# Side-chain swaps in a minibinder against an AtpZ/AtpI family protein

The target was an AtpZ/AtpI family protein from Bacteroidota.

Target sequence: MTDNGDSMRKKTTNYAKYSSIGLQMLGTIGLGTYAGVKLDEWQGNKIPGWTLALSLLSIAAALYNFIRQVKS

Starting binder sequence: SPPEERYLITATIQQLAVVLALKAMIFATEEDIREAKKEGAPEEDIKNLESLRKDLKSKLKKAESKLKSLVKKLKKFPSPVAKFIIALAHL

In silico complex, binder last:
Amino acid sequence: MTDNGDSMRKKTTNYAKYSSIGLQMLGTIGLGTYAGVKLDEWQGNKIPGWTLALSLLSIAAALYNFIRQVKS
Amino acid sequence: SPPEERYLITATIQQLAVVLALKAMIFATEEDIREAKKEGAPEEDIKNLESLRKDLKSKLKKAESKLKSLVKKLKKFPSPVAKFIIALAHL
């Protein structure tokens, strides 16, 4: 009689787990990209060098963190 | 023109992040499915993971379509930065 509750709880837990991985990646890359945009705006940069540099660095960091999490 | 290009560069990078996040989530889900089958986990648990995998793949298809649309718009700008982002979106 408790099987329906357990199945729903497990499905919600799986969504929370995998959503956390996605949010970590989006958060890391989003914050890095946002910081880059603001730095380019602050310096009046014609070429968005900070946006490019910080977004690439953030992608690399997000991938590293993801790989760490799956290799454990 | 430069404001539109900057917007498209930022939007394309953010959409690439969405695609990468979905691919990472799918990879982790597929690893968990393989491990669950190997260890003889309850069939209900495997079905829940496979349902999640299917949902994520549907979202990935939509996210990849949006990325392709942004890349197409970005191709209108012949700058070296735009060309680099377009190349990055194909990885």

All structures and binding effects described here were computed, not measured, and would need confirming by experiment.

## Step 1: Ala28→Trp

Our model suggested that Ala28→Trp enhanced recognition of the target. On the binder's first helix, alanine had reached only target Tyr18. Tryptophan kept that contact and extended to target Lys17, Ile21, Gln69 and Val70, probably covering surface that a methyl group left exposed. Binder Asn48 also met target Lys11. This variant became the running best.

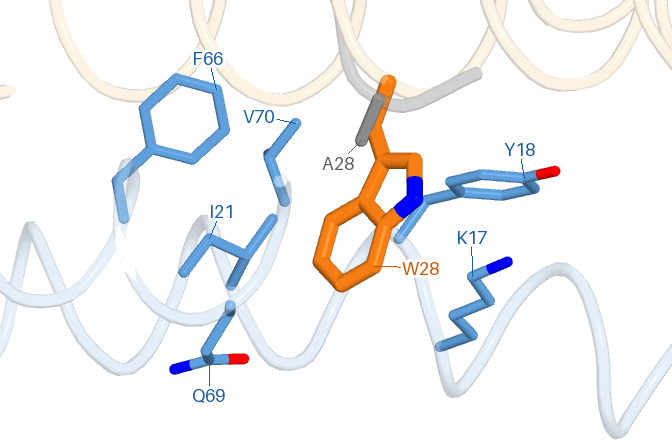
Ala28→Trp, with the old side chain in gray, the new one in orange, and target residues including Lys17, Tyr18 and Ile21 in blue. Only one of the repeated predictions is pictured each time, with dashes for its possible hydrogen bonds; a bond that most other predictions lack is treated as absent in the text.

## Step 2: Ala21→Arg

The predicted effect of Ala21→Arg on affinity was strongly detrimental. This first-helix alanine lay against target Gly22 and Leu26, and with arginine the complex could not be modelled reliably. Glycine lets a neighboring helix approach closely, which probably left no room for a long, charged side chain. Alanine stayed.

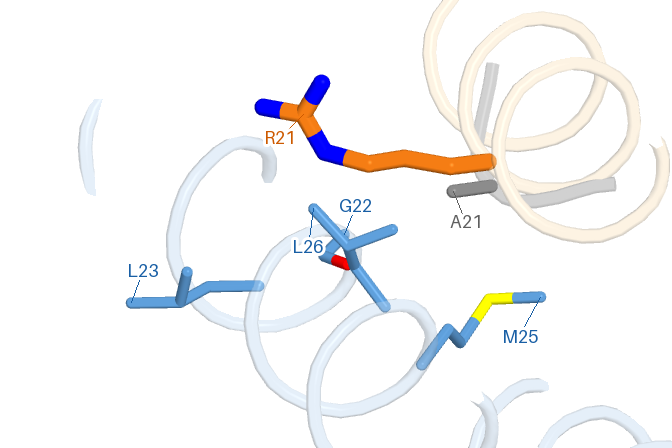
Ala21→Arg beside target Gly22, Leu23, Met25 and Leu26.

## Step 3: Ala24→Leu

Ala24→Leu was predicted to render the binder far less potent at binding the target, and was dropped. Both side chains touched target Met25 and Phe66 from the first helix. Binder Leu20 and Ala21 gained contact with target Met25, but Ala21 lost target Gly22, and binder Leu88 lost target Leu56. The extra bulk may have shifted how the helices sat together.

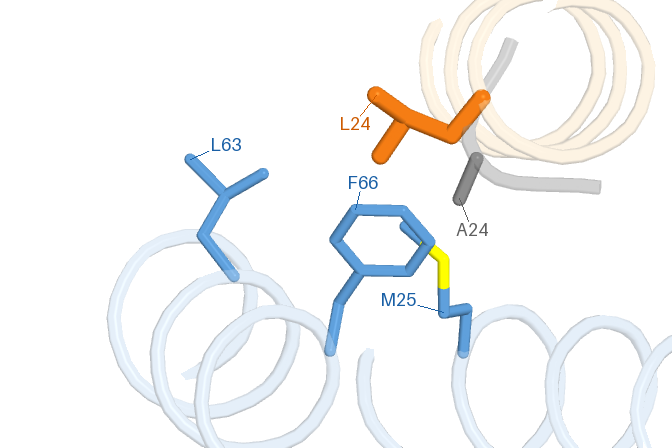
Ala24→Leu with target Met25, Leu63 and Phe66.

## Step 4: Ala21→His

Our model suggested that Ala21→His greatly hindered recognition. Alanine's fit against target Gly22 and Leu26 gave way to an uncertain binding arrangement. Histidine is shorter than arginine and usually neutral, so size seemed a likelier shared problem than charge. The running best was unchanged.

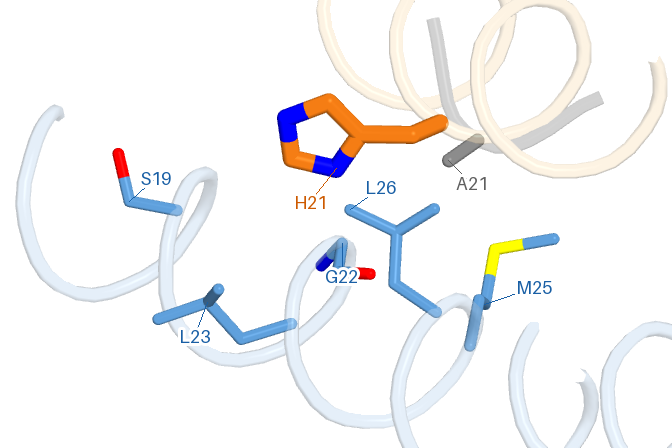
Ala21→His near target Ser19, Gly22 and Leu26.

## Step 5: Arg6→Met

The computed effect of Arg6→Met on affinity was severely detrimental. Early in the first helix, arginine had hydrogen-bonded to the backbone of target Asn45 and Lys46. Methionine rested against Pro48 in a target loop instead. Its side chain cannot donate such bonds, and the nonpolar contact apparently did not compensate. Arginine was retained.

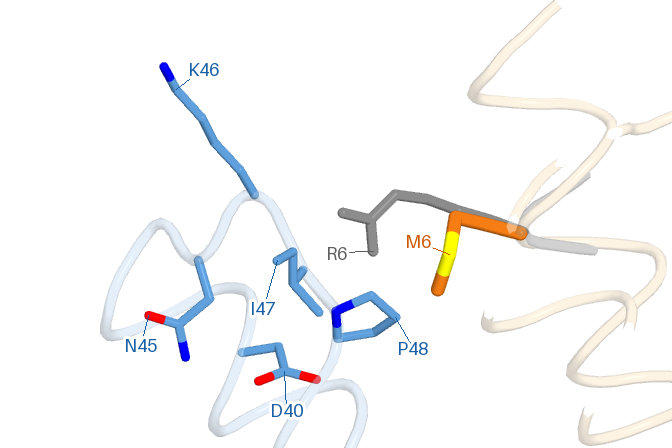
Arg6→Met alongside target Asn45, Lys46 and Pro48.

## Step 6: Thr29→Phe

Thr29→Phe rendered the binder much less potent at binding in the prediction. The first-helix threonine had only grazed target Tyr18, and the phenylalanine variant yielded no dependable complex. A light contact need not mean there is spare room, and the ring may have crowded the tyrosine. The swap was discarded.

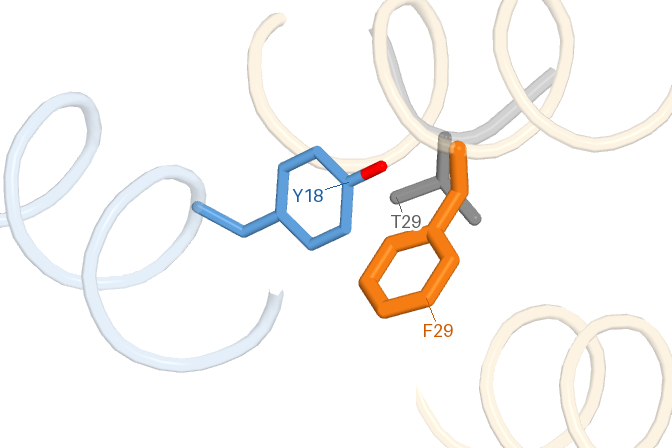
Thr29→Phe next to target Tyr18.

## Step 7: Asp32→Trp

Our model suggested that Asp32→Trp sharply hindered recognition, so aspartate stayed. From the first helix, it had formed a salt bridge with target Lys17 while touching and hydrogen-bonding to target Tyr18. With tryptophan, the binder could not be placed with confidence. Lost polar pairing, added bulk or both could have been responsible.

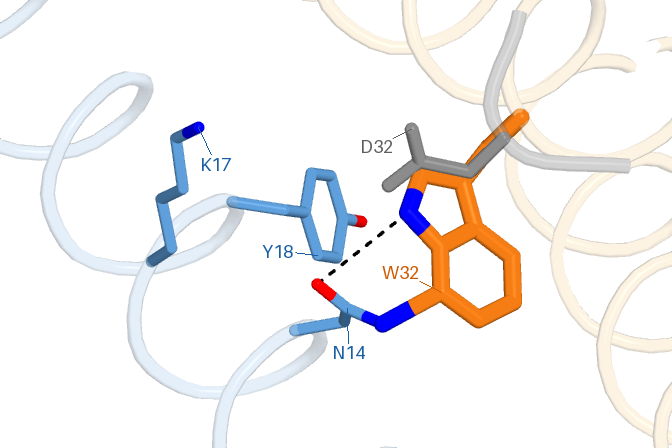
Asp32→Trp with target Asn14, Lys17 and Tyr18.

## Step 8: Leu56→Phe

The predicted effect of Leu56→Phe on affinity was strongly beneficial. On the binder's second helix, leucine had made no consistent target contact. Phenylalanine reached target Tyr15 and Tyr18, and binder Thr29 also settled against that Tyr18. The longer, flat side chain plausibly suited these aromatic neighbors. It joined Trp28 in the running best.

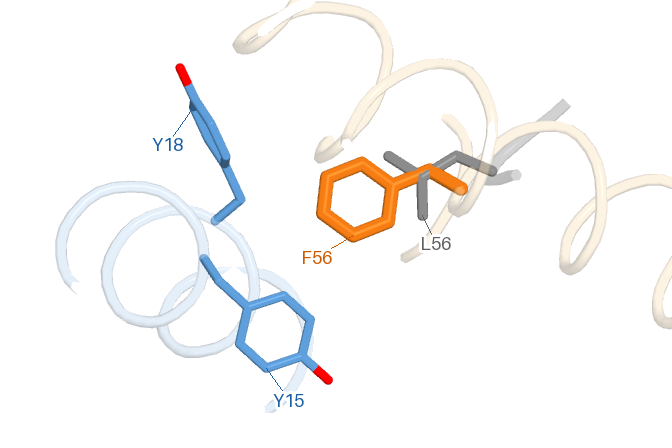
Leu56→Phe beside target Tyr15 and Tyr18.

## Step 9: Leu49→Val

Leu49→Val left the binder's predicted binding potency about the same. The shorter second-helix side chain kept target Tyr18 but lost Asn14. Elsewhere, binder Arg6 gained target Pro48 and binder Phe27 gained target Val70, while binder Trp28 lost target Lys17. These changes may have balanced out, and the running best kept leucine.

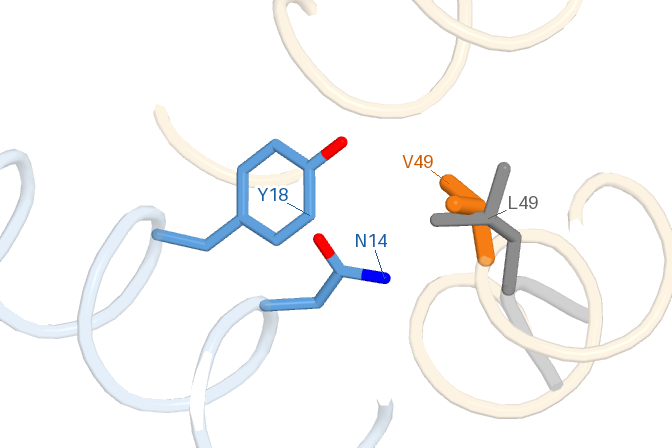
Leu49→Val with target Asn14 and Tyr18.

## Step 10: Ile85→Val

Our model suggested that Ile85→Val had little effect on recognition. On the third helix, isoleucine had leaned against target Leu52, whereas valine, one carbon smaller, only brushed it. The closeness of this contact seemed to matter little. Isoleucine remained.

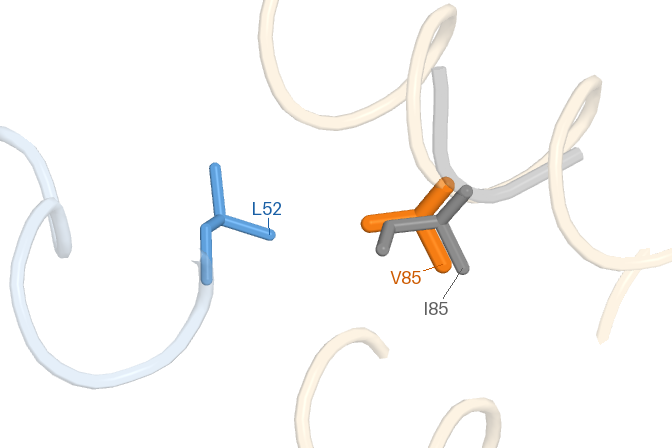
Ile85→Val next to target Leu52.

## Step 11: Trp28→Thr

Essentially no effect on affinity was predicted for Trp28→Thr, and tryptophan stayed. Threonine held target Tyr18 and Ile21 but gave up Lys17, Phe66, Gln69 and Val70. Binder Phe27 picked up target Val70, while binder Ala24 lost target Met25.

Both threonine and tryptophan reached target Ile21, which alanine had not, so that contact may have mattered more than size. The comparison with alanine, however, had been made before binder Phe56 was present.

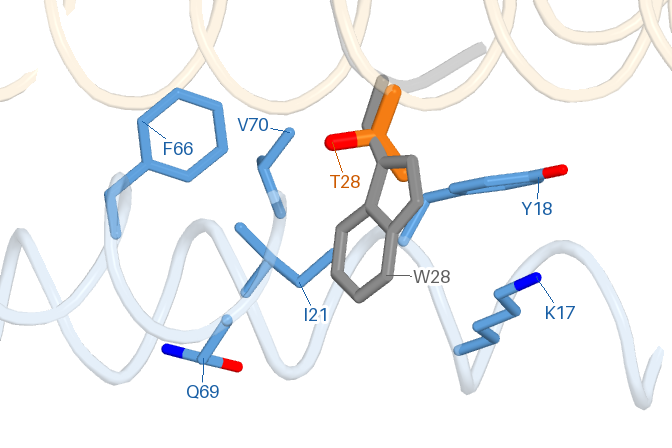
Trp28→Thr among target Lys17, Tyr18, Ile21, Phe66, Gln69 and Val70.

## Step 12: Phe56→Trp

Phe56→Trp was computed to render the binder far less potent at binding. Tryptophan still touched target Tyr15 and Tyr18, and binder Ala21 gained target Met25, so the contacts did not explain the decline. The larger ring may have fitted awkwardly. Phenylalanine was kept.

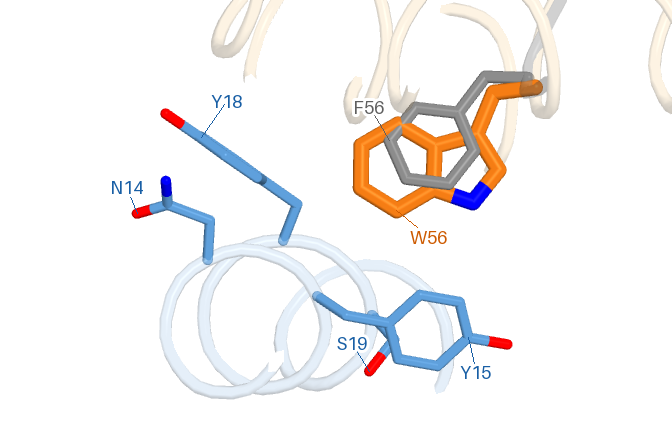
Phe56→Trp near target Asn14, Tyr15, Tyr18 and Ser19.

## Step 13: Ala24→Trp

Our model suggested that Ala24→Trp greatly hindered recognition. Tryptophan met the same target residues as alanine, Met25 and Phe66, while binder Trp28 lost target Lys17. As with leucine, a bigger side chain found no new partners, hinting that alanine already filled the space. The swap was set aside.

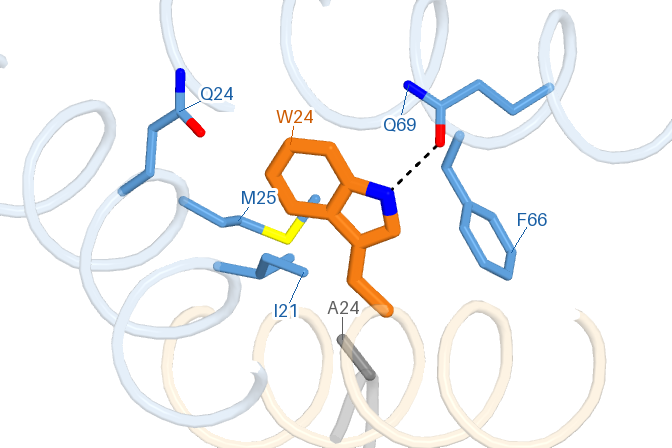
Ala24→Trp with target Ile21, Met25 and Phe66.

## Step 14: Ala21→Met

The modelled effect of Ala21→Met on affinity was strongly detrimental. Methionine preserved the contacts with target Gly22 and Leu26, but binder Val18 came away from that leucine. Even a flexible, nonpolar replacement seemed too large, perhaps wedging the helices apart. Alanine again stayed.

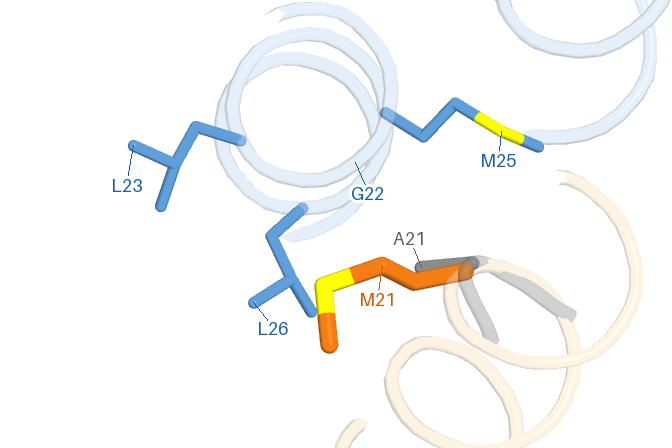
Ala21→Met beside target Gly22, Leu23, Met25 and Leu26.

## Step 15: Phe56→Lys

Phe56→Lys was predicted to make the binder much less potent at binding, and was not adopted. Phenylalanine had nestled against target Tyr15 and Tyr18, whereas lysine gave no trustworthy bound structure. Lysine can interact favorably with aromatic rings, but here it apparently could not replace a flat, nonpolar surface.

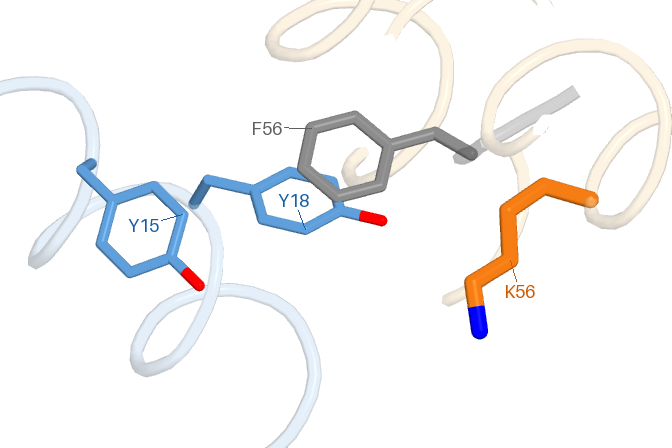
Phe56→Lys with target Tyr15 and Tyr18.

## Step 16: Ala17→Gln

Our model suggested that Ala17→Gln severely hindered recognition. This first-helix alanine had sat against target Ile29, and glutamine left the binder's placement uncertain. A longer side chain ending in a polar amide was probably hard to bury against that hydrophobic residue. The running best kept alanine.

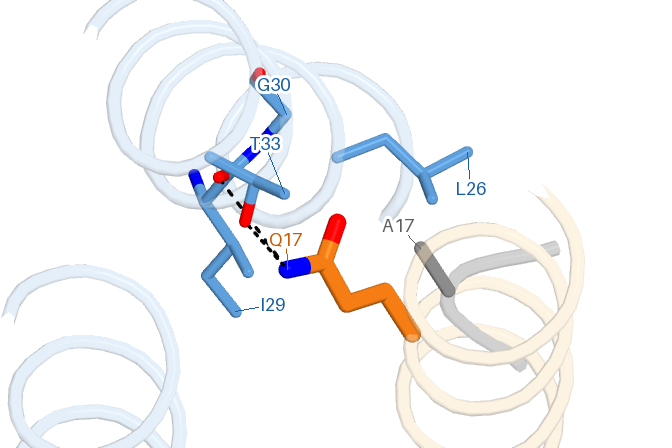
Ala17→Gln near target Leu26, Ile29, Gly30 and Thr33.

## Step 17: Leu52→Ile

The predicted effect of Leu52→Ile on affinity was beneficial. On the binder's second helix, isoleucine retained target Tyr15 and Tyr18 and exchanged Asn14 for Lys11. Binder Asp55 gained a hydrogen bond to target Tyr15, although binder Trp28 lost target Phe66. Leucine and isoleucine are isomers, so the gain plausibly came from shape, with the branch moved nearer the backbone. This became the running best.

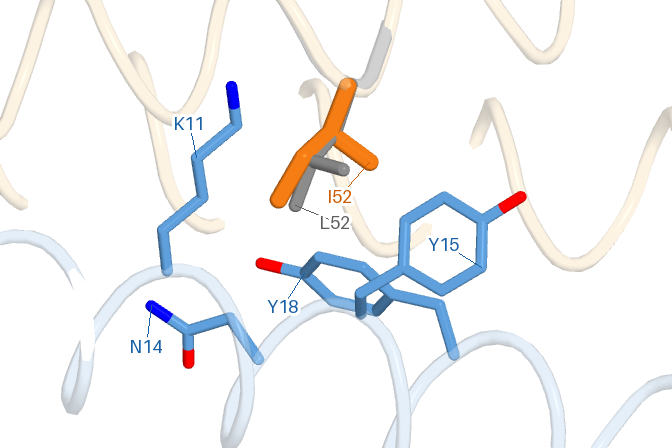
Leu52→Ile among target Lys11, Asn14, Tyr15 and Tyr18.

## Step 18: Met25→Leu

Met25→Leu rendered the binder less potent at binding in the prediction, and was dropped. Either first-helix side chain touched target Tyr18 and Gly22. However, binder Ala21 traded target Gly22 for target Met25, and binder Asp32 lost its packing against target Tyr18, while binder Trp28 regained target Phe66. Unbranched methionine may have fitted this close approach more easily.

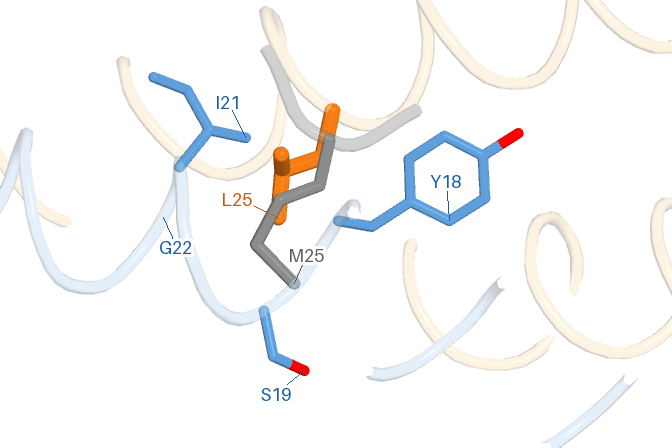
Met25→Leu with target Tyr18, Ser19, Ile21 and Gly22.

## The final design

The best design of the series combined Ala28→Trp, Leu56→Phe and Leu52→Ile. It ranked far above the start in the predictions, and its interface was modelled with confidence.

Final binder sequence: SPPEERYLITATIQQLAVVLALKAMIFWTEEDIREAKKEGAPEEDIKNLESIRKDFKSKLKKAESKLKSLVKKLKKFPSPVAKFIIALAHL

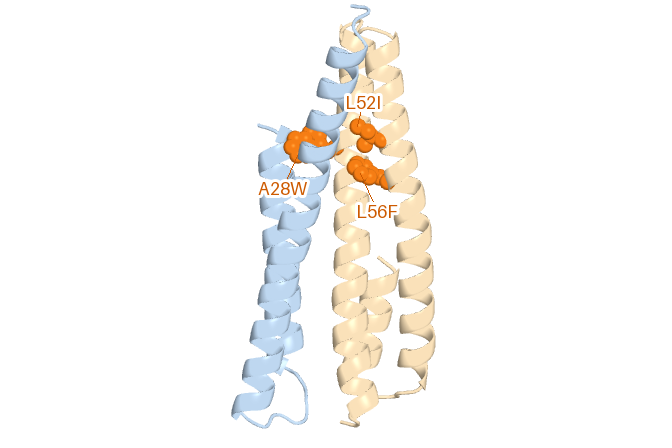
The whole final complex, with the target in pale blue, the binder in pale orange and the side chains that differ from the start as orange spheres.

## What this target wants from a binder

Along the binder's first helix, the predictions favored alanine at positions 17, 21 and 24, facing target Gly22, Met25, Leu26, Ile29 and Phe66. They also preferred methionine to leucine at binder position 25.

Around target Tyr15 and Tyr18, they favored closely matched hydrophobic shapes: phenylalanine at binder position 56 and isoleucine at 52. At binder position 28, tryptophan outranked alanine, though threonine later did about as well. Binder positions 49 and 85 tolerated valine.

Among polar contacts, the predictions favored keeping binder Arg6 against the target backbone and binder Asp32 against target Lys17 and Tyr18. They argued against hydrophobic replacements for these residues, against enlarging the interface alanines, and against phenylalanine at binder position 29 or tryptophan or lysine at 56.